# Mutating a nanobody against a Halobacterial output domain

A methionine on one of the target's β-strands sits in the middle of this site, with the nanobody's CDR3 running alongside it. The target is a Halobacterial output domain-containing protein from Halobacteriales, possibly just one domain of it. Every structure and binding outcome here is a computational prediction, and none comes from an assay.

Target sequence: MYEYELDDDEPPSEGIPMVVAAVEDCSLTEMTQLGKRIDPDALNRLLEEAPDDEMRVRFRYSGYGVSVTCDEVRVDEAPADFP

Starting nanobody: QVQLVESGGGLVQPGGSLRLSCAASGSISSILRIGWYRQAPGKQRELVAHISSGGSTNYADSVKGRFTISRDNAKNTVYLQMNSLKPEDTAVYYCNELYRLDLPDGPIYREKLNSWGQGTQVTVSS

Here is the predicted structure of the unmutated complex.
Amino acid sequence: MYEYELDDDEPPSEGIPMVVAAVEDCSLTEMTQLGKRIDPDALNRLLEEAPDDEMRVRFRYSGYGVSVTCDEVRVDEAPADFP
Amino acid sequence: QVQLVESGGGLVQPGGSLRLSCAASGSISSILRIGWYRQAPGKQRELVAHISSGGSTNYADSVKGRFTISRDNAKNTVYLQMNSLKPEDTAVYYCNELYRLDLPDGPIYREKLNSWGQGTQVTVSS
């Protein structure tokens, strides 16, 4: 499992491809397809709800299980079982 | 804000059964979806089953046919019936409300970070 702490000015939608590319040891060009999985602006808005309602979003991306908050991105190398 | 409290865990032999309860501090009739999760030591918390307010159920492949999720709005409780338990089912089990968005490449889930309870330990050992 890989964890990456987002800076305050780092949108979650930009962090996800970077972490997955590092795990895959491949270029970000392969990872520009996050927008095909989910609209990056919609993902960022899902995570930017009111400050006292912190949220975690989980989904499968590039064969990995991704878990993301405003503060971090987690990537599990093992396939995630999402019902 | 509704709080969810897990109970019903214990020590059981392989092949045994347990029923977990997810009791709410208030009405669950307005909660659109409640899920059961589990977390084994050193692993991420994983969603194993969930149920909608309309009664639609979904299960992880690893528990299909063995686990049954159900919902009793009159008792404000969601249950997880676990049959044919295996050592790999050993974990702390949690319930939480969740939001599910269905997309062409599969679902996306959203949970509140500050709503997790203490969980209930399930240990399956011979």

Numbering is sequential along each chain, with no antibody scheme. Initially, binder residues 109, 111 and 113 pair through their backbones with target Arg58, Arg56 and Glu54, while 110 and 112 rest on that methionine, Met55. Each round mutates the incumbent, the best design so far. Mutated residues always belong to the binder.

## Round 1: Pro107Thr + Lys112Pro

In CDR3, Pro107's backbone hydrogen-bonds to target Arg37, and Lys112 rests on target Met55. With both mutations, the binder is predicted to bind far less strongly.

No reliable pose emerges. Proline lacks a backbone NH and could disrupt the paired strand, though losing the rigid Pro107 may also matter.

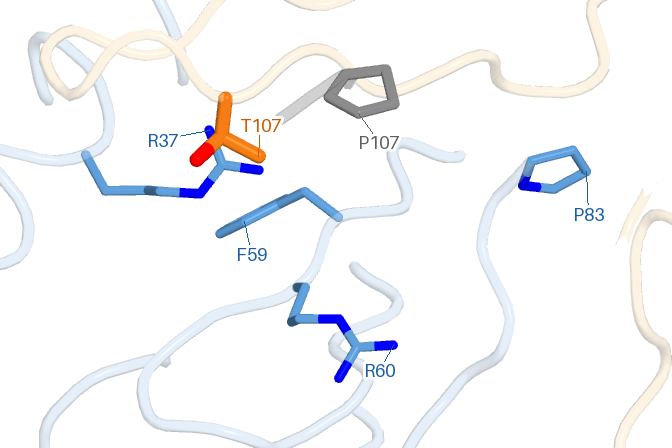
Pro107Thr near target Arg37 and Phe59, with the old side chain gray, the new one orange and target residues blue. In every panel, a dashed line is a polar contact in that particular model; the text goes by what most predictions agree on, which may be fewer bonds.

## Round 2: Leu113His

Leu113 pairs with target Glu54 and packs against it, Met55, Arg56 and Thr69. Histidine makes predicted binding much weaker.

The complex cannot be modelled with confidence. A flat, polar ring probably fits this patch less well than an aliphatic side chain.

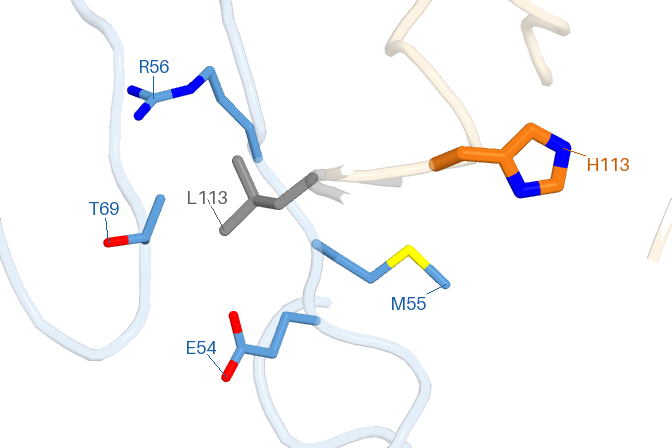
Leu113His beside target Glu54, Met55, Arg56 and Thr69.

## Round 3: Leu103Val

Leu103, in CDR3, only grazes target Arg37 and Ile38. Judged against the incumbent, the valine variant's modelled hold is looser.

Its placement is uncertain, and such faint original contacts do not explain the loss.

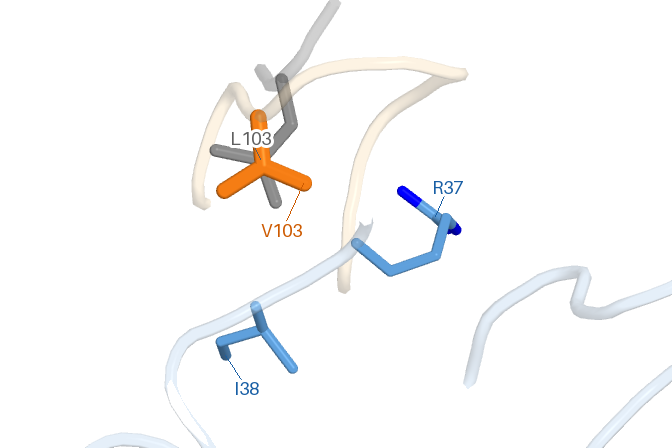
Leu103Val near target Arg37 and Ile38.

## Round 4: Tyr59Leu + Tyr109Phe

Tyr59, in CDR2, brushes target Pro83. Tyr109 pairs with target Arg58, packs against Phe82 and hydrogen-bonds to Pro83's backbone. For predicted binding, the pair leaves the binder far inferior to the incumbent.

There is no dependable pose. Phenylalanine lacks the hydroxyl that could bond to Pro83, but replacing Tyr59 may instead unsettle the nanobody itself.

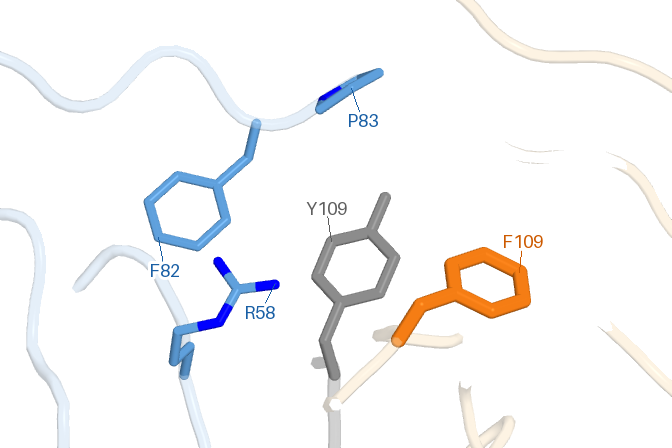
Tyr109Phe with target Arg58, Phe82 and Pro83.

## Round 5: Asn58Tyr + Lys112Phe

The binder's Asn58, in CDR2, lightly touches target Pro83, while Lys112 lies on target Met55. So, variant versus incumbent: the variant is expected to bind much more weakly.

The model finds no convincing arrangement. Either new ring could crowd the interface, and position 112 also loses its positive charge near acidic target residues.

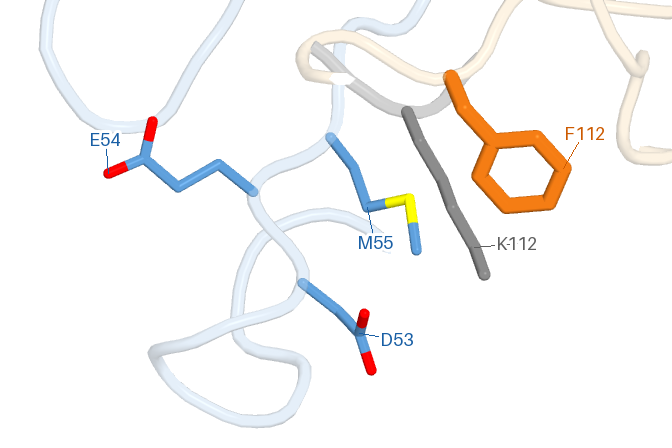
Lys112Phe beside target Asp53, Glu54 and Met55.

## Round 6: Tyr59Met + Lys112His

These mutations replace Tyr59, at the fringe of target Pro83, and Lys112, on target Met55. Should the binder carry both, its predicted affinity falls sharply.

The pose is again unresolved. Histidine is shorter than lysine and mostly neutral, which may suit this acidic neighbourhood poorly, but Tyr59Met could equally be responsible.

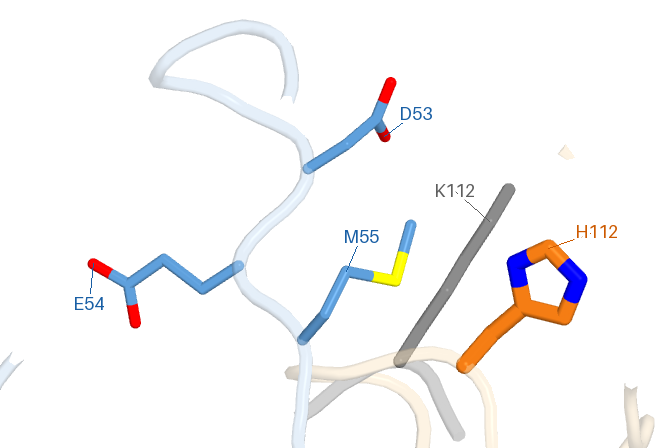
Lys112His beside target Asp53, Glu54 and Met55.

## Round 7: Leu113Ile

Leu113 pairs with target Glu54 and touches Met55, Arg56 and Thr69. With isoleucine here, the binder is predicted to bind more strongly, and this variant becomes the incumbent.

Ile113 keeps the backbone pairing and the packing on Glu54, Met55 and Thr69, but no longer packs on Arg56. Added contact therefore does not explain the gain. More likely, its β-branched side chain favors the extended backbone that strand pairing needs.

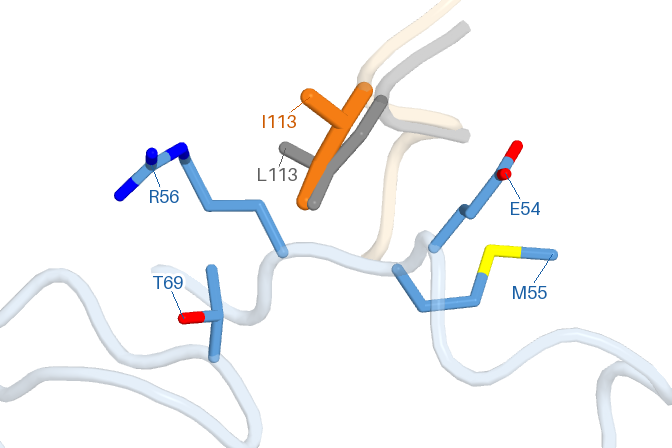
Leu113Ile against target Glu54, Met55, Arg56 and Thr69.

## Round 8: Glu111Met

Glu111 pairs with target Arg56 and forms a salt bridge with Arg58. Methionine makes computed binding far weaker.

No trustworthy pose remains. Methionine could still make the backbone bonds, so the likely cost is the lost negative charge between two target arginines.

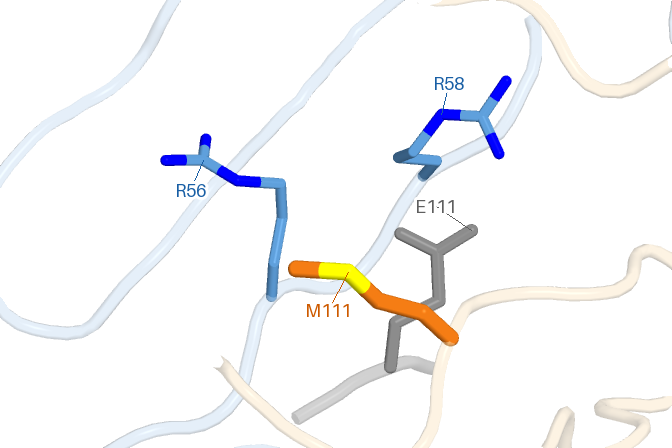
Glu111Met beside target Arg56 and Arg58.

## Round 9: Ile108Asn + Ile113Ala

Ile108 packs on target Ile38 and Phe59, and Ile113 on target Glu54, Met55 and Thr69. Against the incumbent, this variant's predicted grip is much looser.

It cannot be placed reliably. Both ends of the paired segment lose hydrophobic bulk and β-branching, and either loss might be enough.

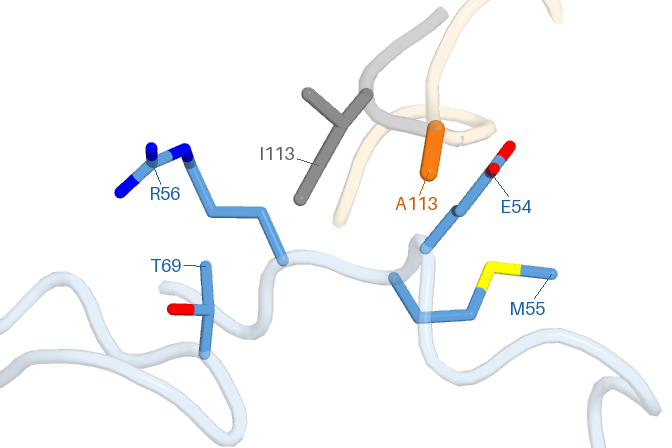
Ile113Ala near target Glu54, Met55, Arg56 and Thr69.

## Round 10: Tyr109Ile + Lys112Gly

Tyr109 pairs with target Arg58 and lies against Phe82, and Lys112 covers target Met55. In modelled binding, these mutations put the binder well below the incumbent.

The prediction settles on no clear pose. Glycine removes the side chain from Met55 and probably loosens the strand, although the effect of Tyr109Ile cannot be separated out.

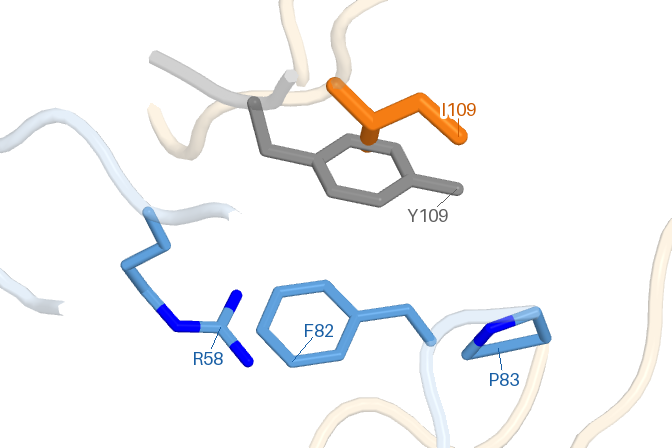
Tyr109Ile with target Arg58, Phe82 and Pro83.

## Round 11: Leu103Glu + Arg110Ile

In the incumbent, Leu103 packs on target Ile38. Arg110 lies across target Leu46, Met55 and Val57, hydrogen-bonds to Leu46's backbone and forms a salt bridge with Glu49. Set beside the incumbent, the variant is predicted to bind tighter, so both mutations carry forward.

Ile110 keeps the hydrophobic packing without those polar bonds, Glu103 just brushes target Arg37, and the binder's framework Gln44 gains a hydrogen bond to target Arg74. Isoleucine plausibly suits both the nonpolar patch and the strand, while glutamate may like having Arg37 nearby. Neither is tested alone, so the credit stays with the pair.

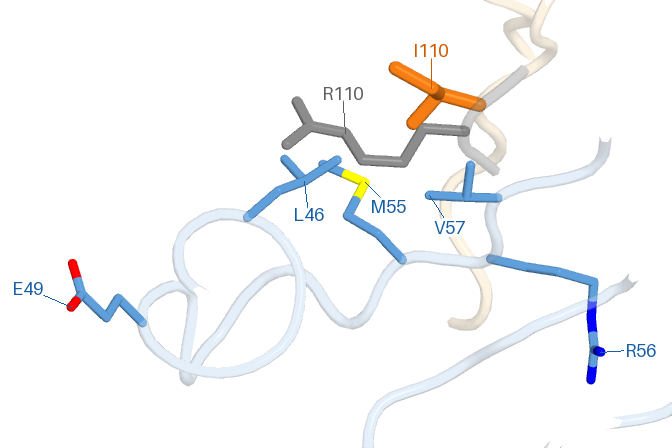
Arg110Ile among target Leu46, Glu49, Met55 and Val57.

## Round 12: Tyr109Asp + Ile113Val

Tyr109 pairs with target Arg58 and packs on Phe82. Ile113 pairs with target Glu54 and currently touches Met55, Arg56 and Thr69. Should the binder carry both mutations, its expected affinity rises, making this the new incumbent.

Both backbone pairings survive, while Asp109 gives up Phe82 and Val113 gives up Thr69. Elsewhere, the binder's Arg100 gains a hydrogen bond to target Pro83's backbone, and its Ala60 leaves target Asp81. Valine retains β-branching, and the smaller aspartate may let Arg100 reach Pro83, but their contributions cannot be separated.

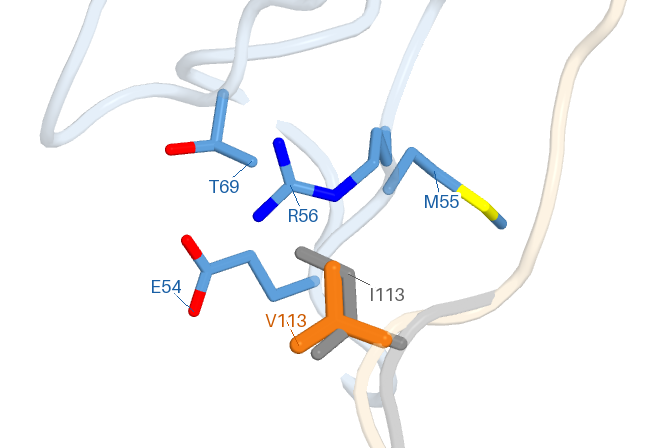
Ile113Val beside target Glu54, Met55, Arg56 and Thr69.

## Round 13: Ile110Met + Glu111Leu

Ile110 sits on target Leu46, Met55 and Val57, and Glu111 forms the salt bridge to target Arg58. Mutated this way, the binder is predicted to bind far less strongly.

No credible pose appears. Losing the charge at 111 may be sufficient, as round 8 suggests, so this says little about methionine at 110.

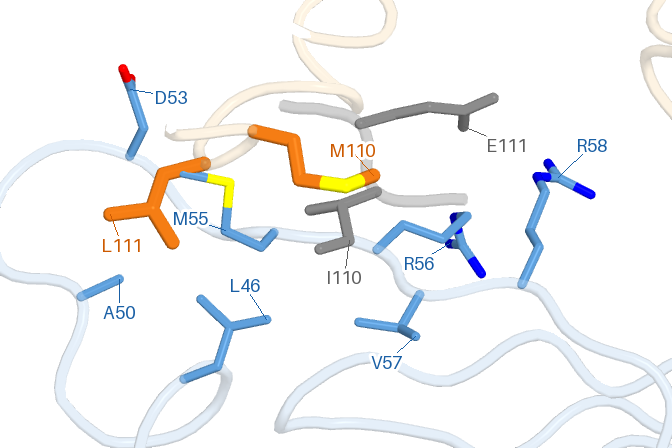
Ile110Met + Glu111Leu near target Leu46, Met55, Arg56, Val57 and Arg58.

## Round 14: Ile110Asp + Glu111Asp

Ile110 covers the target's hydrophobic patch, while Glu111 pairs with target Arg56 and reaches Arg58. Two aspartates make modelled binding much weaker.

The binder's position is left uncertain. Asp110 would press a charge against nonpolar side chains, and Asp111, though still acidic, may be too short for the salt bridge.

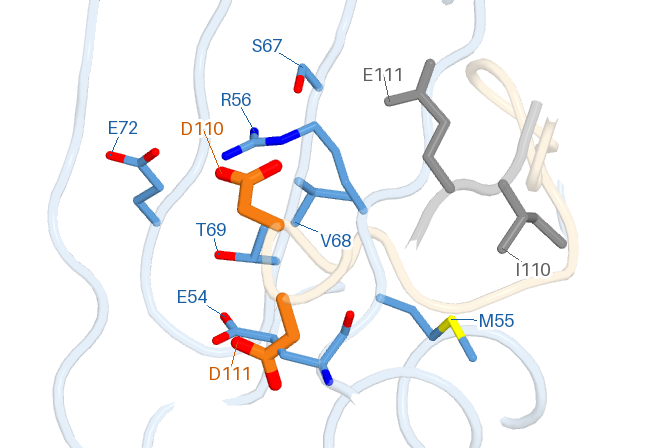
Ile110Asp + Glu111Asp near target Glu54, Met55 and Arg56.

## Round 15: Ile110Pro + Lys112Arg

Ile110 packs on target Leu46, Met55 and Val57. Lys112 now rests on target Asp53 and Met55 and forms a salt bridge with Asp53. Compared with the incumbent's, the variant's computed hold is far looser.

The model offers no firm pose. Arginine preserves the charge, so a strand-breaking proline is the likelier cause, though neither mutation is isolated.

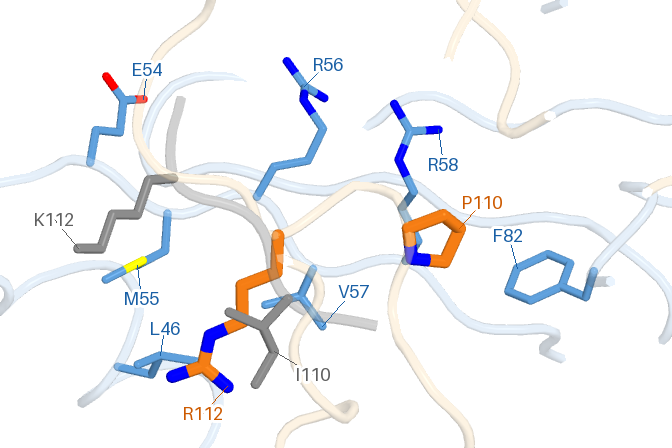
Ile110Pro + Lys112Arg near target Leu46, Met55, Arg56 and Val57.

## Round 16: Ile110Thr + Val113Ile

Ile110 contacts target Leu46, Met55 and Val57, and Val113 contacts target Glu54, Met55 and Arg56. As far as predicted binding goes, the pair makes the binder greatly inferior to the incumbent.

No arrangement is convincing. Earlier incumbents carry Ile113, so suspicion falls on threonine, which is β-branched but probably too small and polar for the patch.

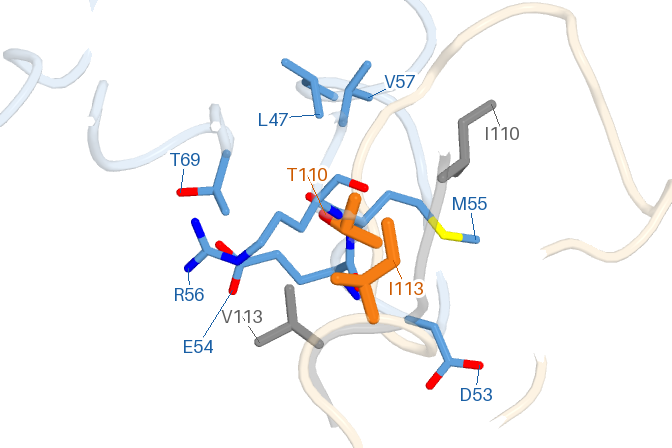
Ile110Thr + Val113Ile near target Glu54, Met55, Arg56 and Val57.

## Round 17: Val113Arg

Val113 pairs with target Glu54 and packs against it, Met55 and Arg56. Arginine variant versus incumbent: the variant is expected to bind far more weakly.

The complex is not confidently predicted. Despite the nearby Glu54, a long, charged side chain seems unwelcome, perhaps because it lacks β-branching and approaches target Arg56.

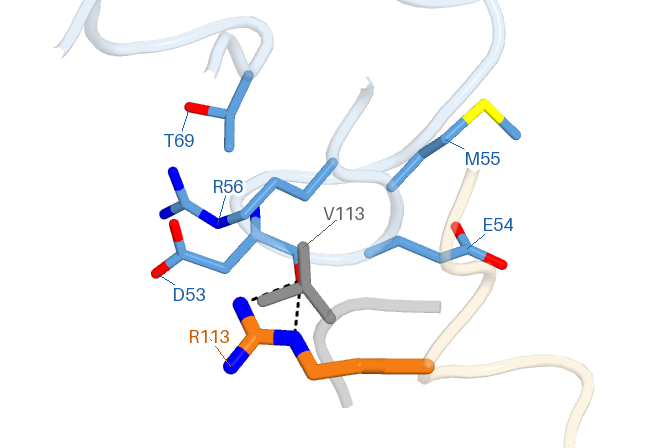
Val113Arg beside target Asp53, Glu54, Met55 and Arg56.

## Round 18: Tyr59Ile + Ile110Phe

Tyr59 skims target Pro83, and Ile110 occupies the patch formed by target Leu46, Met55 and Val57. With these mutations, predicted affinity drops steeply.

A dependable pose is missing. The rigid ring may fit the patch poorly, but every variant replacing Tyr59 fares badly, always alongside a second mutation, so the cause stays open.

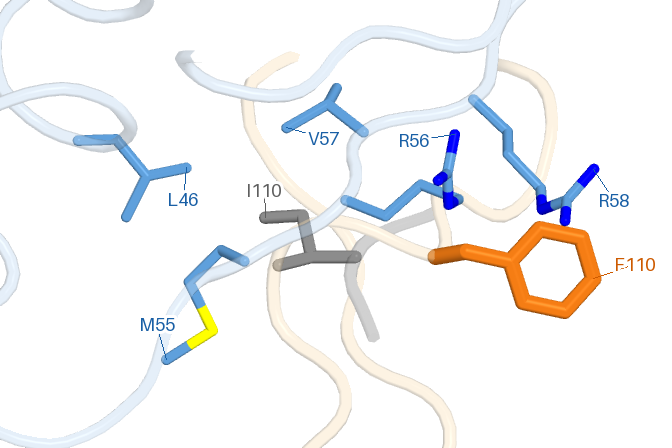
Ile110Phe against target Leu46, Met55 and Val57.

## The final design

The best design is the incumbent from round 12, carrying Leu103Glu + Tyr109Asp + Arg110Ile + Leu113Val relative to the start. It is predicted to bind far better than the starting nanobody, with a confidently modelled interface.

Final sequence: QVQLVESGGGLVQPGGSLRLSCAASGSISSILRIGWYRQAPGKQRELVAHISSGGSTNYADSVKGRFTISRDNAKNTVYLQMNSLKPEDTAVYYCNELYRLDEPDGPIDIEKVNSWGQGTQVTVSS

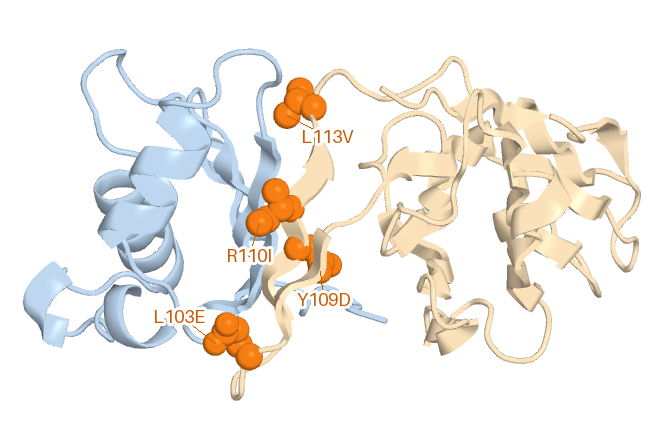
The whole final complex, with the target pale blue, the binder pale orange and side chains that differ from the start as orange spheres.

## What this target wants

The predictions favor a CDR3 that pairs as a strand with target Glu54, Arg56 and Arg58. Single mutations give the clearest guidance: keep glutamate at binder position 111 for target Arg58, and use a β-branched hydrophobe at 113, avoiding histidine and arginine.

Evidence from paired mutations is less certain. It favors isoleucine at 110 against target Leu46, Met55 and Val57, and keeping Lys112 by target Asp53 and Ile108 on target Ile38. Position 109 keeps its backbone pairing without a ring and accepts aspartate, while peripheral 103 accepts glutamate. Binder residues 105 to 107 at target Arg37, plus His50 and Arg100 at target Pro83, complete the main contacts.

The models argue against proline or glycine within the paired strand, small polar or acidic side chains on the hydrophobic patch and, more tentatively, replacing the binder's Tyr59.